Biochemist: What surface does the binder cover on this Herbaspirillum response regulator?

Structural biologist: A largely hydrophobic patch formed by two helices and nearby strands and loops, with charged residues around its rim. All structures and outcomes here are computed, not measured in experiments.

Biochemist: The target sequence, possibly a single domain, is MNPKSAAATILVIEDNVYVRSLLADVFEMEGYGVLQAGQGAEALAIMEDRQVDVILTDLRMPVMDGLTFATAVRADARYRHIPIVLLSATPLTDSRATLKLFSAFLWKPSPLEEIIHTVRQVQLDVSGNLDTGKPAA

The starting binder, a 64-residue minibinder, is MKSIEELLKELAKKVEETGDEDIYMLYQWLKEIYEKSKRSKRGTRRIRRRLRRMRRAIERLLKQ

Every edit is to the binder. Take W29F+R46E. W29, on helix 2, contacts target V19, L22, L23, L112 and I115 and hydrogen-bonds to the S110 backbone. R46, on helix 3, pairs with target E30. What is the expected effect?

Structural biologist: Binding is expected to diminish, so the start remains the running best. F29 keeps most of the hydrophobic contacts but loses target V19 and the hydrogen bond. E46 only grazes target M29. Putting an acid near target E30 may be costly, but the edits aren't separated.

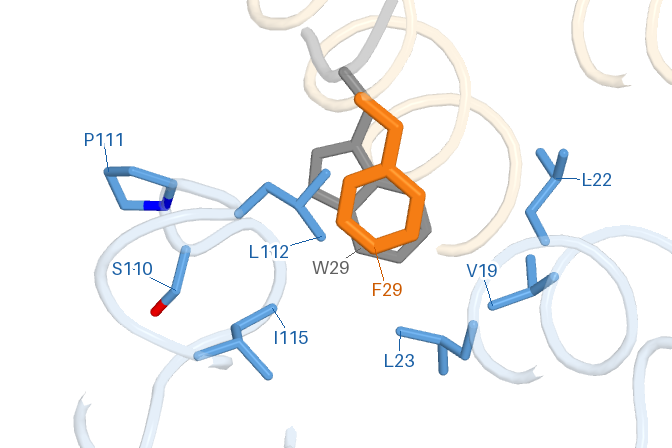
W29F beside target L22, L23, L112 and I115, with the old side chain gray, the new one orange and target residues blue. Only one of the repeated predictions is pictured each time, with dashes for its possible hydrogen bonds; the text counts only contacts that most of the models share.

Biochemist: In M25N+E32Y, M25 rests against target V19, L87, K108 and P109, while E32 touches P111 and L112 and hydrogen-bonds to the backbone of L112 and E113. Is binding preserved?

Structural biologist: No, it's predicted to fall sharply. No reliable bound arrangement emerges, so there are no new contacts to read. Losing a hydrophobic anchor and a backbone-binding carboxylate together is a plausible cause.

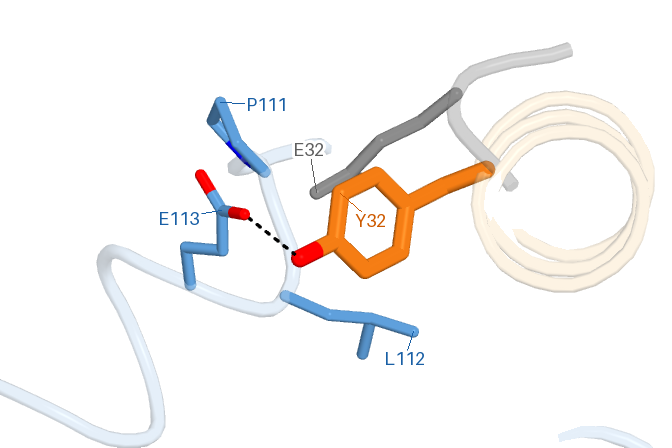
E32Y with target P111, L112 and E113.

Biochemist: Binder L26 lies against target V19 and L22. Does L26F hurt binding?

Structural biologist: Yes, the prediction is that it hurts. F26 keeps target L22 but trades V19 for Y18. A flat ring probably fits this spot less well than a branched leucine.

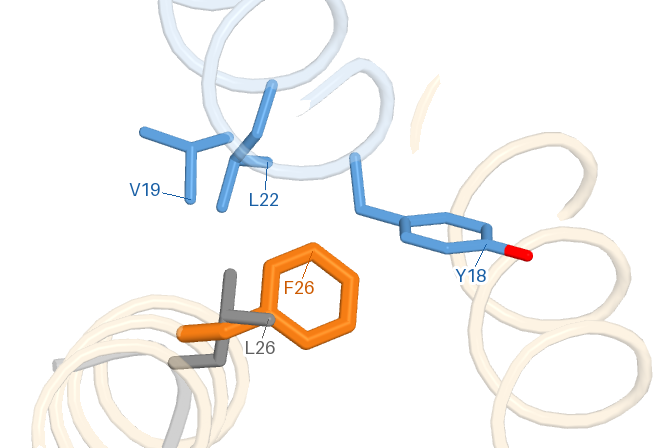
L26F with target Y18, V19 and L22.

Biochemist: Consider D22N+Y24A+W29F+R50L. D22 contacts target N16 and V19 and pairs with K108, close to the acidic E14 and D15. Y24 touches target P109, W29 fills its hydrophobic site, and R50 contacts target M29 and E30. These edits would impair recognition: true?

Structural biologist: Not true; predicted recognition improves greatly, and this becomes the running best. N22 hydrogen-bonds to target K108, probably with less repulsion from the acids. A24 still touches target P109, F29 packs as in the earlier variant, and L50 lies against target D25 and M29. The salt bridges to target E30 disappear. No single edit can take the credit, though phenylalanine at 29 is evidently tolerable.

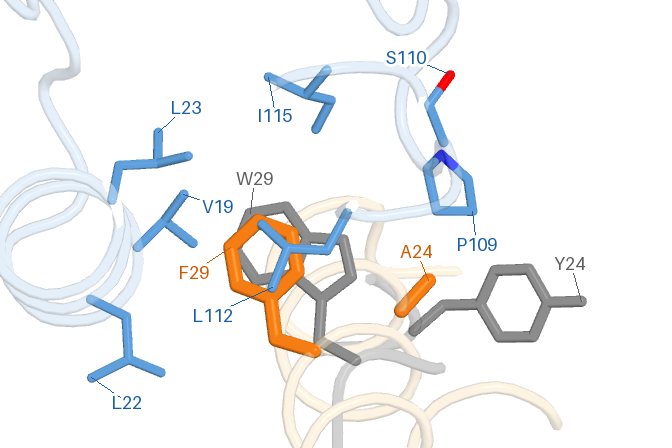
W29F and Y24A with target L22, L23, P109, L112 and I115.

Biochemist: N22 now touches target N16 and V19 and bonds to K108, while R53 pairs with target D25. What should N22F+R53Q do?

Structural biologist: It's expected to diminish binding greatly. F22 presses against target E14, D15, N16 and V19 without the K108 bond, and Q53 hardly reaches target D25. A nonpolar ring among acids and a lost salt bridge could both contribute.

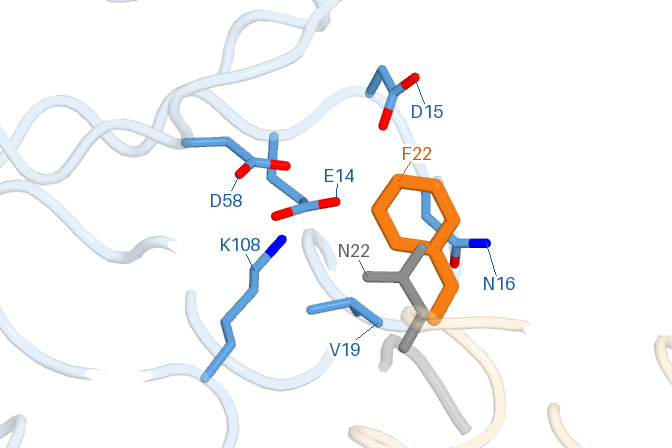
N22F with target E14, D15, N16, V19 and K108.

Biochemist: In the running best, E21 touches target A89 and K108, L26 touches Y18 and V19, Q28 touches P111, and E32 holds the L112 and E113 backbone. Does binding survive E21R+L26V+Q28K+E32N?

Structural biologist: It's predicted to be much reduced. R21 adds a bond to the target's K108 backbone, V26 reaches only target L22, and K28 moves to target P109. N32 touches target L112 without the backbone bonds. The shorter side chains at 26 and 32 are reasonable suspects.

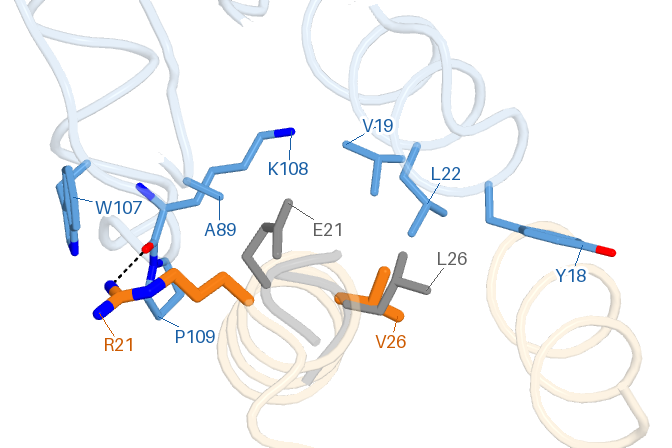
E21R and L26V with target Y18, V19, L22, A89 and K108.

Biochemist: N22Y+M25W+E32Y+M54K replaces the partner of target K108, the methionine against target L87, the backbone-binding glutamate, and M54, which touches target L22. Does it hurt?

Structural biologist: Yes, modelled binding suffers badly, and the binder shifts. Y22 meets target Y18 and V19, W25 reaches as far as L112 and I115, Y32 bonds to E30, and K54 pairs with D25. These new contacts apparently fail to replace the original fit, including the bonds to target K108 and the backbone.

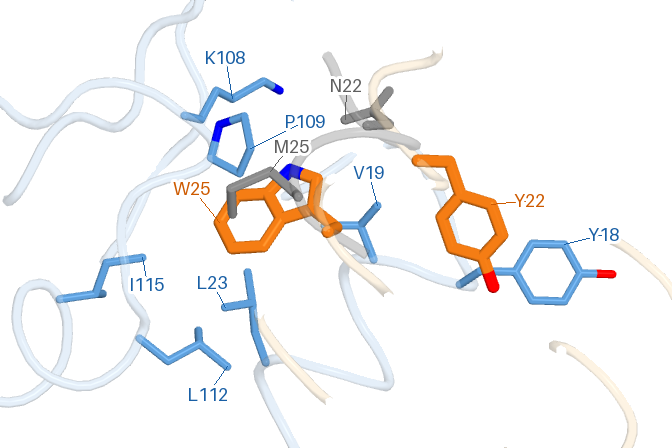
M25W and N22Y with target Y18, V19, K108, P109 and I115.

Biochemist: In E21Y+N22Q+F29A+E32Q, E21 and N22 start beside target K108, F29 against L22, L23, L112 and I115, and E32 at the backbone. Would recognition be impaired?

Structural biologist: Yes, it's predicted to be impaired. Y21 keeps the same neighbors, and Q22 bonds to target E14 and K108. However, A29 loses target L23 and I115, and Q32 loses the E113 backbone bond. An underfilled hydrophobic site may be part of the cost.

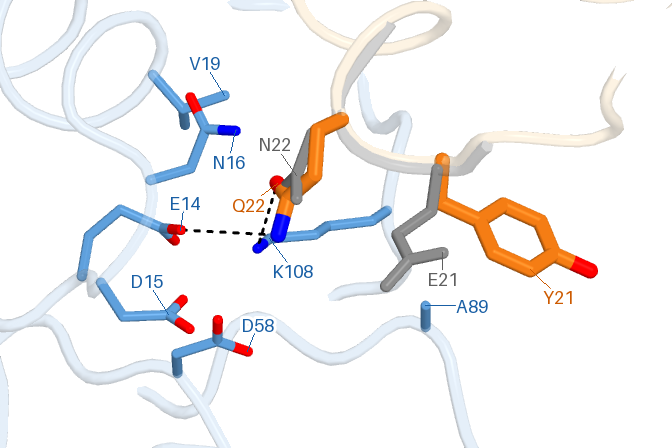
N22Q and E21Y with target E14, N16, V19, A89 and K108.

Biochemist: E21 touches target A89 and K108, and A57 just brushes target Y18. What is expected of E21P+A57T?

Structural biologist: It's expected to enhance binding, and it becomes the running best. P21 sits against target A89, and T57 reaches target Y18 and L22. Threonine may fill spare room, and proline may steady the start of helix 2, but their shares are unknown.

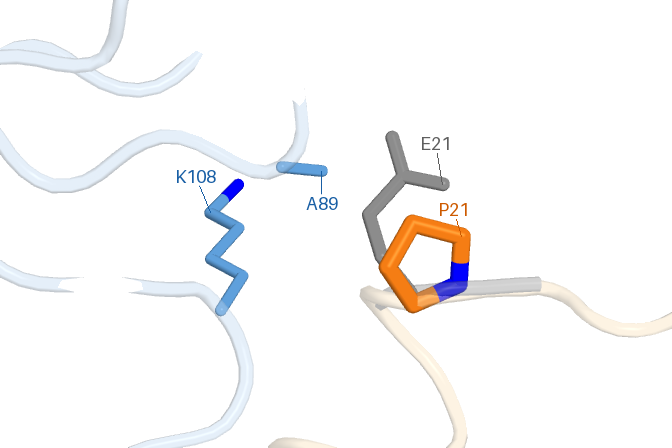
E21P with target A89 and K108.

Biochemist: I33 touches target L112, K36 grazes E113, L61 lies against Y18, and Q64 hydrogen-bonds to that tyrosine. Is binding preserved in I33Q+K36T+L61R+Q64R?

Structural biologist: No, the predicted loss is large, and the binder moves. Q33 bonds to the target's S110 and L112 backbone, T36 skims P111, R61 bonds to Y18, and R64 has no lasting contact. Binder N22 also loses target K108. Polar groups probably substitute poorly for the hydrophobic side chains at 33 and 61.

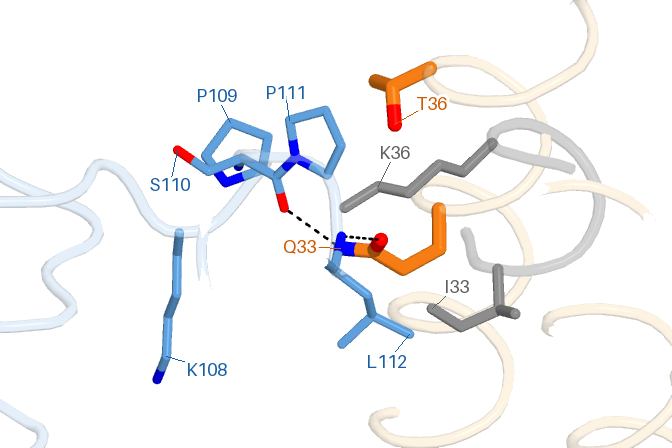
I33Q and K36T with target S110, P111 and L112, the old binder laid onto the new pose.

Biochemist: Does L61F alone hurt, given that L61 lies against target Y18?

Structural biologist: No, it's predicted to help, and it joins the running best. F61 keeps that partner, and one aromatic ring probably packs better against another. Binder R46 also gains a bond to the target's M29 backbone.

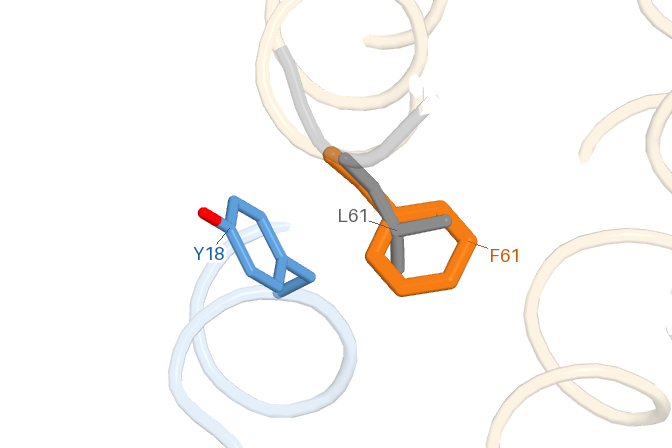
L61F with target Y18.

Biochemist: M25 contacts target V19, L87, K108 and P109. M25W by itself would impair recognition: true?

Structural biologist: True, and severely so in the prediction. W25 keeps those neighbors and adds target I115 and a bond to the S110 backbone. But binder P21, A24 and Q28 lose their contacts with target K108, P109 and P111, respectively. The bulky ring probably props this stretch of helix away from the target.

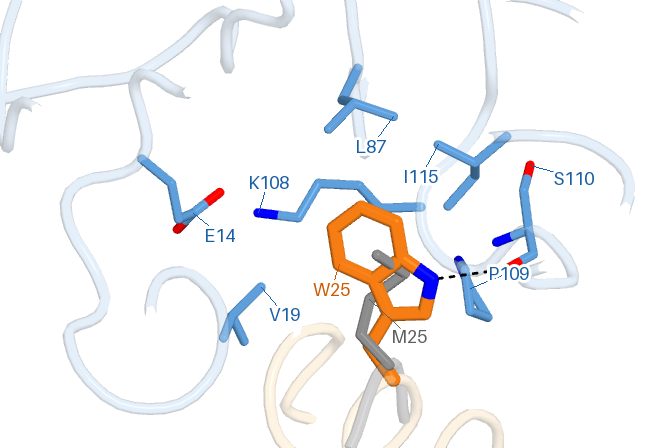
M25W with target V19, L87, K108, P109, S110 and I115.

Biochemist: Q28 touches target P111, and R46 bonds to the target's M29 backbone. I23 and R56 have no stable partners. What is the expected effect of I23V+Q28M+R46K+R56E?

Structural biologist: It's expected to have essentially no effect, so the running best stays. M28 spreads over target P109, S110 and P111, K46 touches target M29, and V23 and E56 stay clear. These positions seem tolerant, although the effects could cancel.

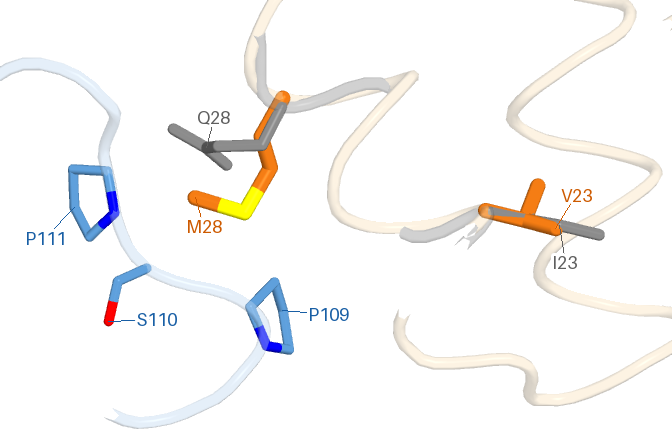
Q28M and I23V with target P109, S110 and P111.

Biochemist: F29 fills the site by target L23 and I115, E32 holds the backbone, I47 touches target M29, and R60 skims target Y18. Is binding preserved with F29L+E32T+I47N+R60W?

Structural biologist: No, it's predicted to drop steeply. L29 loses target L22 and I115, T32 loses the backbone bonds, and N47 loses steady contact. W60 does settle against target Y18, but that apparently cannot offset the looser grip elsewhere.

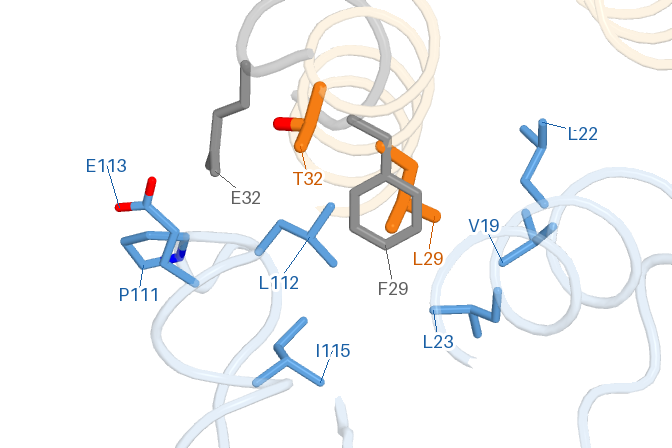
F29L and E32T with target L22, L23, P111, L112, E113 and I115.

Biochemist: T57 touches target Y18 and L22. Does T57F hurt?

Structural biologist: Yes, it hurts predicted binding. F57 adds target S21, but binder R53 loses a salt bridge to target E28. The ring may be too large for this gap.

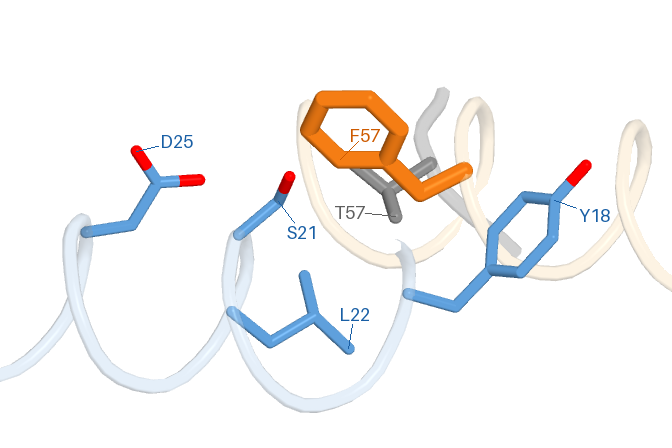
T57F with target Y18, S21, L22 and D25.

Biochemist: I58 touches target L22, and Q64 rests on and bonds to target Y18. Would I58V+Q64Y impair recognition?

Structural biologist: No, predicted recognition stays about steady, and the running best is unchanged. Neither new residue keeps a lasting contact, which suggests that those interactions contribute little.

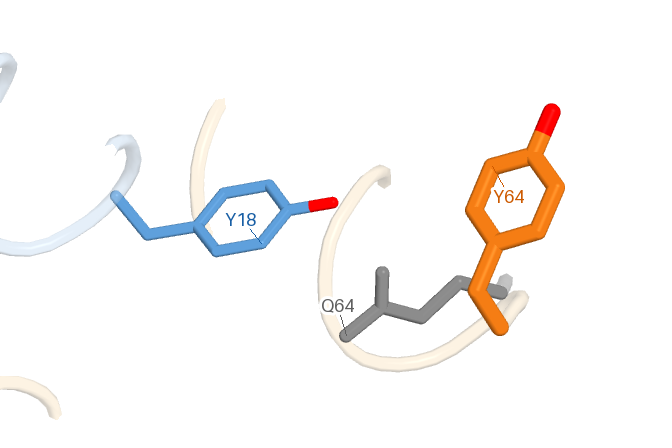
Q64Y with target Y18.

Biochemist: In M25I+Q28T+R46W+T57M, M25 starts in its pocket by target L87, Q28 on P111, R46 at the M29 backbone, and T57 on Y18 and L22. What is expected?

Structural biologist: Binding is expected to diminish greatly. I25 no longer reaches target L87, T28 moves to P109, W46 touches M29 without the bond, and M57 loses L22. Isoleucine's shorter reach may matter, though the edits aren't isolated.

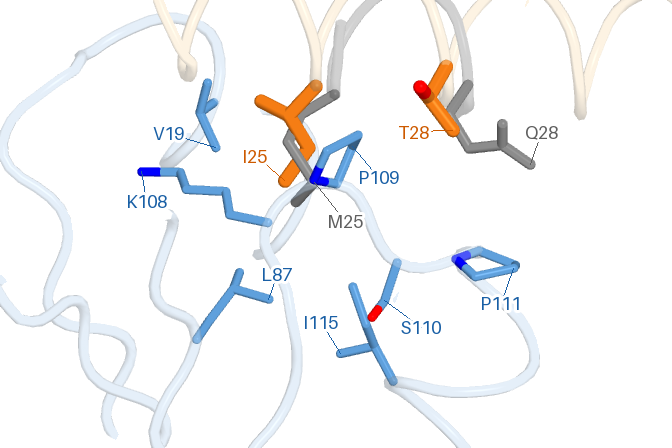
M25I and Q28T with target V19, L87, K108, P109 and P111.

Biochemist: Which design is best overall?

Structural biologist: The one carrying E21P+D22N+Y24A+W29F+R50L+A57T+L61F. It's predicted to bind far better than the start, with a confidently modelled interface. Its sequence is MKSIEELLKELAKKVEETGDPNIAMLYQFLKEIYEKSKRSKRGTRRIRRLLRRMRRTIERFLKQ

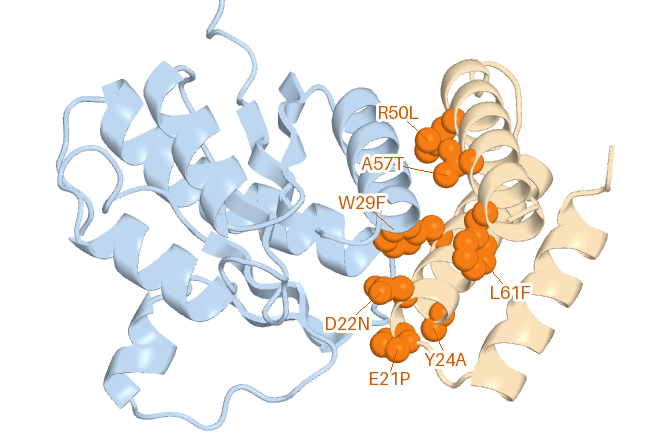
The final complex, with the target pale blue, the binder pale orange and side chains that differ from the start as orange spheres.

Biochemist: What does this target want from a binder?

Structural biologist: The predictions favor a closely fitted hydrophobic face on helix 2: flexible M25 reaching target L87, L26 against target V19, an aromatic ring at 29 by target L23 and I115, and I33 on target L112. At either side they favor a small neutral amide at 22 for target K108, and glutamate at 32 for the L112 and E113 backbone. Several of these preferences rest on combined edits.

On helix 3 they favor L50 over target M29, R53 paired with target D25 and E28, a modest side chain such as threonine at 57, and phenylalanine at 61 against target Y18. Binder positions 23, 28, 56, 58 and 64 appear more forgiving. The predictions argue against bulky rings at 22, 25, 26 and 57, shrinking 29 below phenylalanine, giving up the backbone bonds at 32, and making the hydrophobic face polar.